# Design review: a minibinder against a sugar O-acetyltransferase

The target was a sugar O-acetyltransferase from Pseudomonadota, possibly a single domain of the protein.

Target sequence: MCSSGKKRSLSAAIIEKIGKNAYFEPRFRCEFGFNISIGDNFYANFDCIILDGGEVTIGDNVLFGSRVGIYTSNHAINADERKAGACYAKAVTIDHSVWVGGGVHINQGVTIGDNSIIGSGSVVTKDIPANMIAAGVPCRVIRSITAADSVGFTG

The starting design was a helical minibinder of 92 residues.

Starting sequence: DDAVRRDRRELDAALREAAALLRDAGQEELARFVEERIDAAERGSARRAEEILLEVIPRGRGQKIPREDLKKIYRVLWRMIELLERLIAAEN

Backbone model:
């Protein structure tokens, strides 16, 4: 039962662009905040982390389960380059109405399309098309979301 | 106790560092806003520093701050947020 109440906190205030009715359960943490844009009606459950060395764009009506991580930065794959401090960032985009399950980790450069659901515990290493249910390590599309999934809730 | 006193000293130091970083980034009005309130924040509860941050963060949006200065400022802001979470919890 997600609360409809608006909660103002320093964590929400630090995010550069944030829409209406955003709600963050404690303890939300990001690396900076100035590279994050979030649309309307965002909800994040406990202990989510966003490393916004690169840009993170989150659409409207997105839901995060507990312990979701978004990581826009990688150290170099070559060990000597990594030892020398090589690091680079690629943007992450989460489109509208996405539900990211608890314990999901989203790697740099990933786009998750509108309406898709990412099963808990997944590691998302590649783009997920819109209207999909995907899960696993590495995360893979399981099936499309269809009208048959409706249970008749009207709000 | 010792952890709370350490966190409080770190919070006070971080607030001064934030003012200095703002000034170095050419944010004269924001730096002055913080500087004028530092002494009262150090004498008061940790919530005074929270009040300062809630005013500074929105006012800093839209300012033209070089990206490397922004990174430094936001790292100190996050340091203060983490210290505040512990200090305010300890008051209860």
């Amino acid at each position: 039962m997600c609360s409809s109440g608006k909660k103002r906190s320093l964590s929400a205030a630090i995010i550069e662009k944030i829409g209406k009715n955003a709600y963050f359960e404690p303890r939300f943490r990001c690396e900076f905040g100035f590279n994050i844009s979030i649309g309307d009606n965002f909800y994040a459950n406990f202990d989510c982390i966003i490393l916004d060395g690169g840009e993170v764009t989150i659409g409207d009506n997105v839901l995060f389960g507990s312990r979701v991580g978004i990581y826009t930065s990688n150290h170099a794959i070559n060990a000597d380059e990594r030892k020398a401090g090589a690091c680079y960032a690629k943007a992450v985009t989460i489109d509208h109405s996405v539900w990211v399950g608890g314990g999901v980790h989203i790697n740099q450069g990933v786009t998750i399309g509108d309406n898709s659901i990412i099963g808990s515990g997944s590691v998302v290493t590649k783009d997920i098309p819109a209207n999909m249910i995907a899960a696993g390590v590495p995360c893979r599309v399981i099936r499309s979301i269809t009208a048959a999934d409706s249970v008749g809730f009207t709000g | 106790d010792d952890a709370v006193r350490r966190d409080r000293r770190e919070l006070d130091a971080a607030l001064r560092e934030a003012a200095a970083l703002l000034r170095d980034a050419g944010q004269e009005e924001l730096a002055r806003f913080v500087e004028e309130r530092i002494d009262a924040a150090e004498r008061g509860s940790a919530r005074r520093a929270e009040e300062i941050l809630l005013e500074v963060i929105p006012r800093g949006r839209g300012q033209k701050i070089p990206r490397e200065d922004l990174k430094k400022i936001y790292r100190v802001l996050w340091r203060m947020i983490e210290l505040l979470e512990r200090l305010i919890a300890a008051e209860n």

Nothing was tested at the bench; all structures and effects on binding came from computation.

Binder helix 3 rested E50, L53 and L54 on target L10, and R61 in the following loop hydrogen-bonded to the target backbone at A13, I15 and E16. Along binder helix 4, R67, L70, K71, Y74 and R75 covered target F32 and F34, while L77 and I81 met target I14 and L10. Binder W78 lay among target S11, I14, F28, R29, C30 and F32, and binder E82 formed a salt bridge with target R29.

Variant 1. With E50Q, L53I and L70V, predicted binding was weaker than for the starting design. Binder Q50 still touched target L10 and V70 still touched target F34, but I53 lost its steady hold on L10. New contacts from binder I57 and L84 did not make up the difference. The branched isoleucine may have fitted less well than leucine, though no mutation was tested alone.

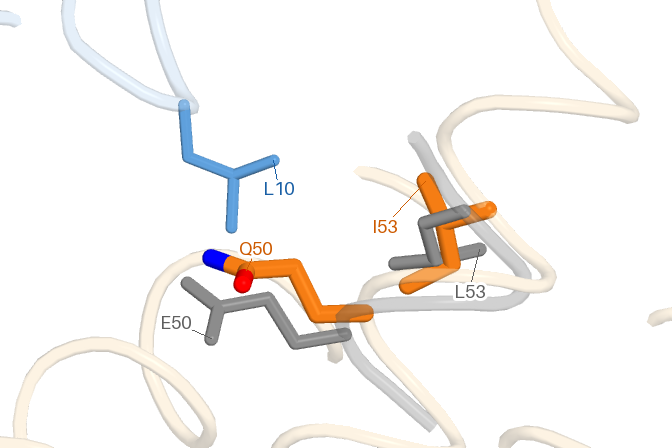
E50Q and L53I beside target L10, with old side chains in gray, new ones in orange and target residues in blue. Each close-up shows one of several predicted models, with close polar atoms joined by dashes; the text counts only contacts that most of the models share.

Variant 2. Taken alone, K71E was predicted to bind more tightly than the starting design, and it was carried forward. In helix 4, glutamate lay against target F32 and F34 just as lysine had, so the contacts did not explain the gain. One possibility was a better charge balance near binder R67 and R75.

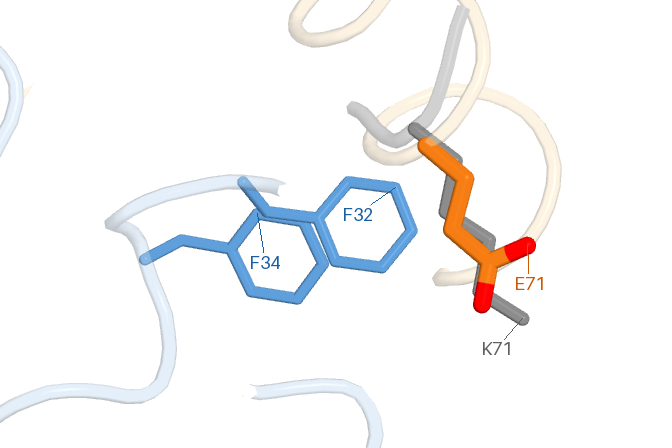
K71E with target F32 and F34.

Variant 3. Given L53N, the variant was expected to fall far short of the best design so far. Leucine in helix 3 had packed against target L10; with asparagine, the complex could no longer be placed with confidence. A small polar amide probably made poor cover for a hydrophobic side chain.

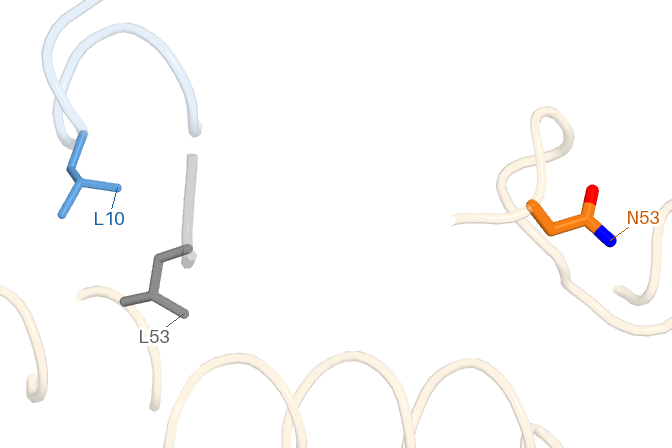
L53N near target L10, with the variant laid onto the earlier design's pose.

Variant 4. For R67M, the computed strength of binding shrank. In the best design so far, this helix 4 arginine lay on target F34 and hydrogen-bonded to the backbone of target G53. Methionine kept the packing but had no donor for that bond, a likely cause of the decline even though binder W78 gained contact with target F28.

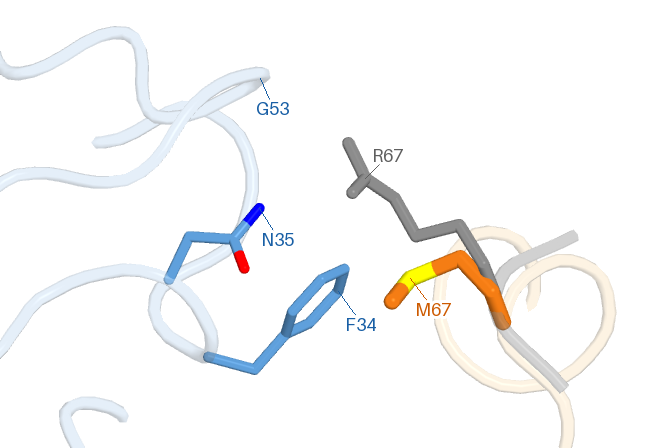
R67M with target F34, N35 and G53.

Variant 5. With E50R, R75P and E85D, the modelled interface bound far worse, and no reliable arrangement of the complex emerged. Binder E50 had touched target L10, R75 had lain on target F32, and E85 had formed a salt bridge with target R27. Proline could have disrupted helix 4, but the other mutations may also have contributed.

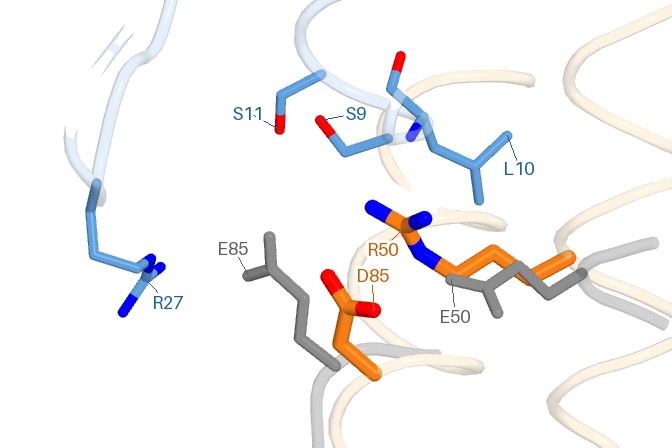
E50R and E85D with target S9, L10, S11 and R27, with the variant laid onto the earlier design's pose.

Variant 6. The I57L variant seemed, in the model, to bind about as strongly as the best design so far, and was not kept. Isoleucine in helix 3 had only grazed target L10, A13 and I14. Leucine settled against A13 while binder E50 lost contact with target L10, perhaps an even trade.

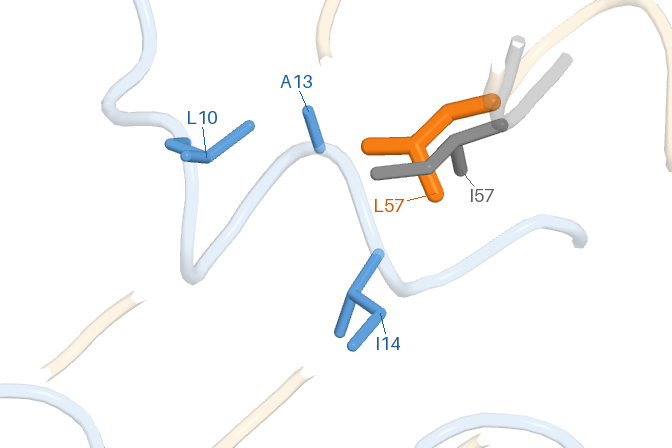
I57L with target L10, A13 and I14.

Variant 7. On its own, L84W was predicted to bind less tightly. Tryptophan in helix 4 rested on target L10, which leucine had only brushed. Target I14 meanwhile gained binder I57 as a partner and lost binder L77. The bulky ring may have shifted the neighbouring packing unfavorably.

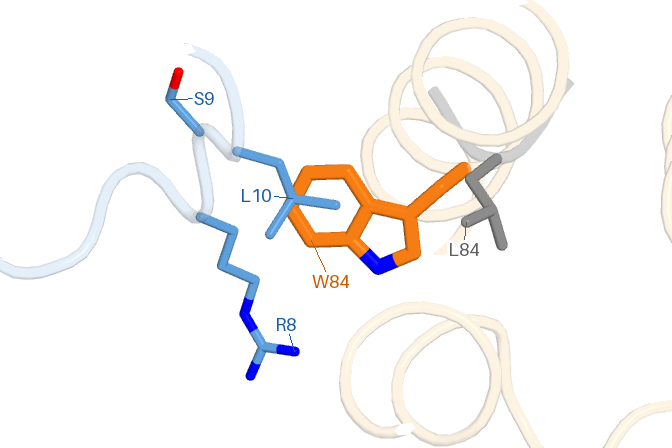
L84W with target R8, S9 and L10.

Variant 8. Given R67E, binding was expected to fall short of the best design so far. Glutamate stayed against target F34 but lost the hydrogen bond to the target G53 backbone, and a new salt bridge between binder R75 and target E31 did not compensate. Methionine and glutamate had now lost the same bond, suggesting that arginine's value lay in its donor group.

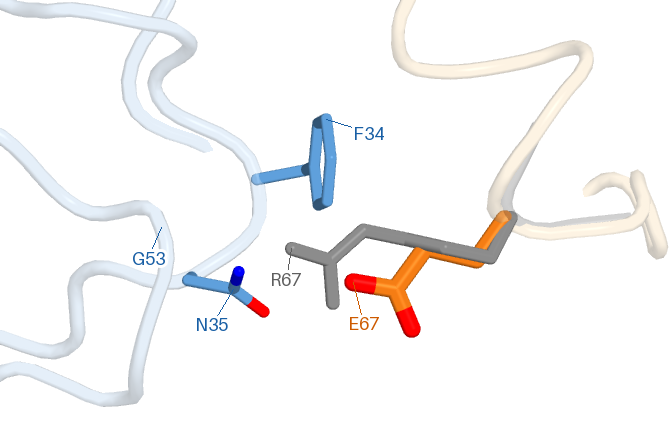
R67E with target F34, N35 and G53.

Variant 9. For R61K, the predicted strength of binding grew, and the mutation was carried forward. In the preceding design, this loop arginine had bonded to the backbone of target A13 while sitting close to the like charge of target R8. Lysine shed that close approach, bonded to the backbone of both A13 and I15, and lay against target E16. Binder I57 also settled onto A13. The compact amine apparently suited this stretch of backbone better.

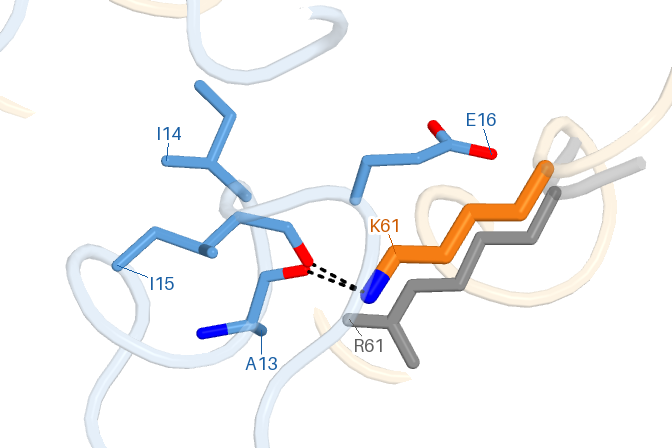
R61K with target A13, I14, I15 and E16.

Variant 10. With Y74Q, R75K and E82R, the modelled interface bound far worse. Binder Y74 had spanned target I14, F32, G33 and F34; glutamine bonded to the F32 backbone but gave up I14 and G33. K75 stayed on F32, while R82 touched target R29 without the former salt bridge, which passed to binder E85. Binder W78 also lost its packing and hydrogen bond at F32. Both the missing aromatic ring and the charge reversal were plausible causes, and could not be separated.

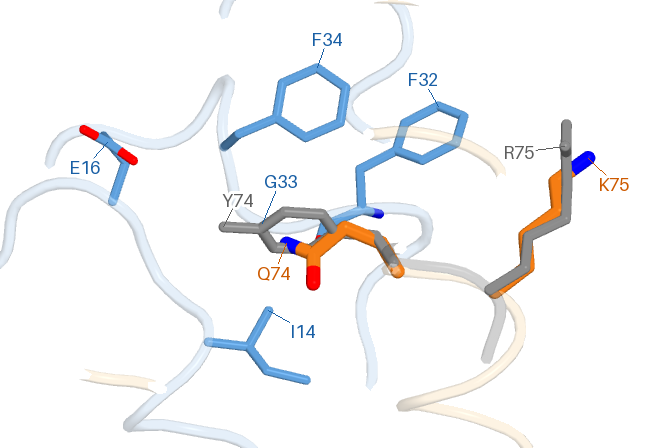
Y74Q and R75K with target I14, E16, F32, G33 and F34.

Variant 11. Together, V56I, L70K and E82D seemed, in the model, to bind more strongly than the best design so far, and all were carried forward. Binder position 56 had no steady target contact before or after. K70 lay on target F34 as leucine had, presumably through its hydrocarbon stem. D82 formed salt bridges with both target R27 and R29, where glutamate had engaged only R29, and binder E85 came to rest against R27. The wider charge pairing was a reasonable explanation, but no variant isolated it.

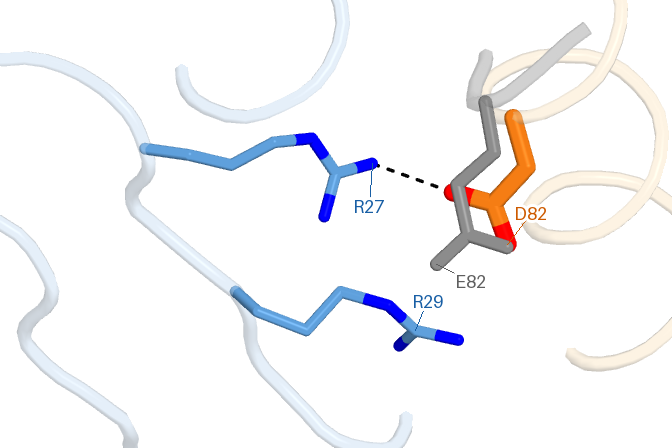
E82D with target R27 and R29.

Variant 12. Taken alone, W78Y was predicted to bind far less tightly. This helix 4 tryptophan had packed against target S11, I14, R29, C30 and F32 and hydrogen-bonded to the backbone at C30 and F32. Tyrosine retained only packing on C30. Binder K61 also stopped packing on target E16, and L77 on target I14. A different aromatic ring apparently could not reproduce the indole's shape and hydrogen bonding.

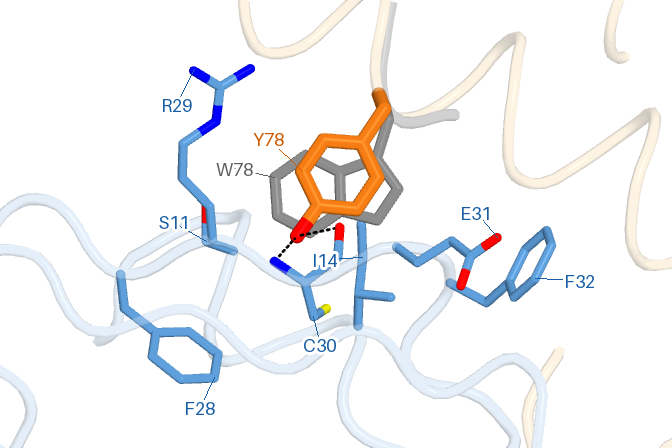
W78Y with target S11, I14 and F28 through F32.

Variant 13. Given P58E, the variant was expected to roughly equal the best design so far, and was not kept. Proline at the end of helix 3 had made no steady target contact, and glutamate only skimmed target A13. Binder L84 gained contact with target L10, to no evident benefit. Position 58 appeared peripheral.

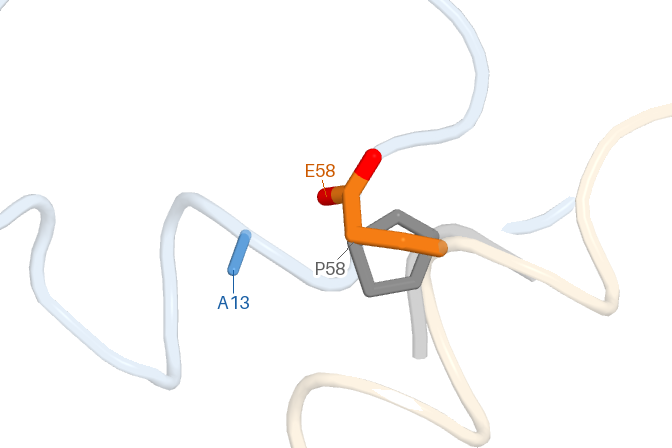
P58E with target A13.

Variant 14. For W78S, the computed strength of binding shrank. Serine kept a hydrogen bond to the target C30 backbone but none of tryptophan's packing. Binder K61 and G62 lost contacts with target E16, L77 left target I14, and R86 came close to the like charge of target R27. Both replacements thus suggested that the site needed the indole. Serine cost less than tyrosine, perhaps because it kept a backbone bond.

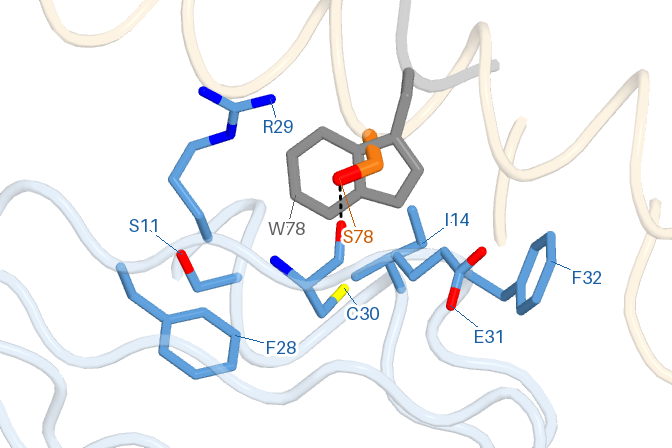
W78S with target S11, I14 and F28 through F32.

Variant 15. With K61R, the modelled interface bound worse. The restored loop arginine kept the bond to the target A13 backbone and the packing on E16, but lost the bond to I15. A new salt bridge between binder K70 and target E16 did not recover the loss. This agreed with variant 9 in favoring lysine.

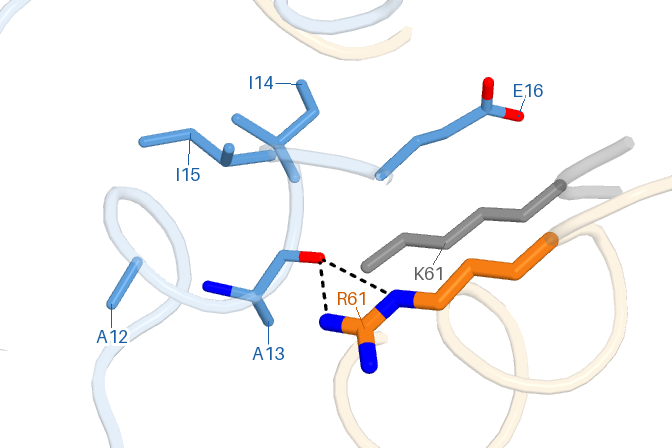
K61R with target A12, A13, I14, I15 and E16.

The best design overall was variant 11, carrying V56I, R61K, L70K, K71E and E82D. It was predicted to bind far better than the start, with a confidently modelled interface.

Final sequence: DDAVRRDRRELDAALREAAALLRDAGQEELARFVEERIDAAERGSARRAEEILLEIIPRGKGQKIPREDKEKIYRVLWRMIDLLERLIAAEN

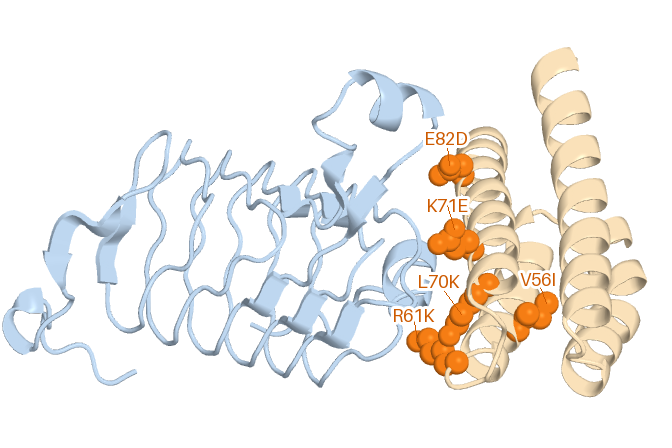
The whole final complex, with the target in pale blue, the binder in pale orange and the side chains that differ from the start as orange spheres.

For this target, the predictions favored tryptophan at binder position 78, filling the site around target I14, C30 and F32, and leucine at 53, against target L10. They favored lysine at 61 and arginine at 67 as donors to the target backbone, and glutamate over lysine at 71. Tyrosine at 74, over target F32 and F34, and acidic residues at 82 and 85, facing target R27 and R29, had support only from combined mutations. Binder positions 57 and 58 tolerated the substitutions tried. The predictions argued against replacing W78 or R67, a small polar residue at 53 and extra bulk at 84, and less certainly against proline within helix 4 or positive charge facing the target's arginines.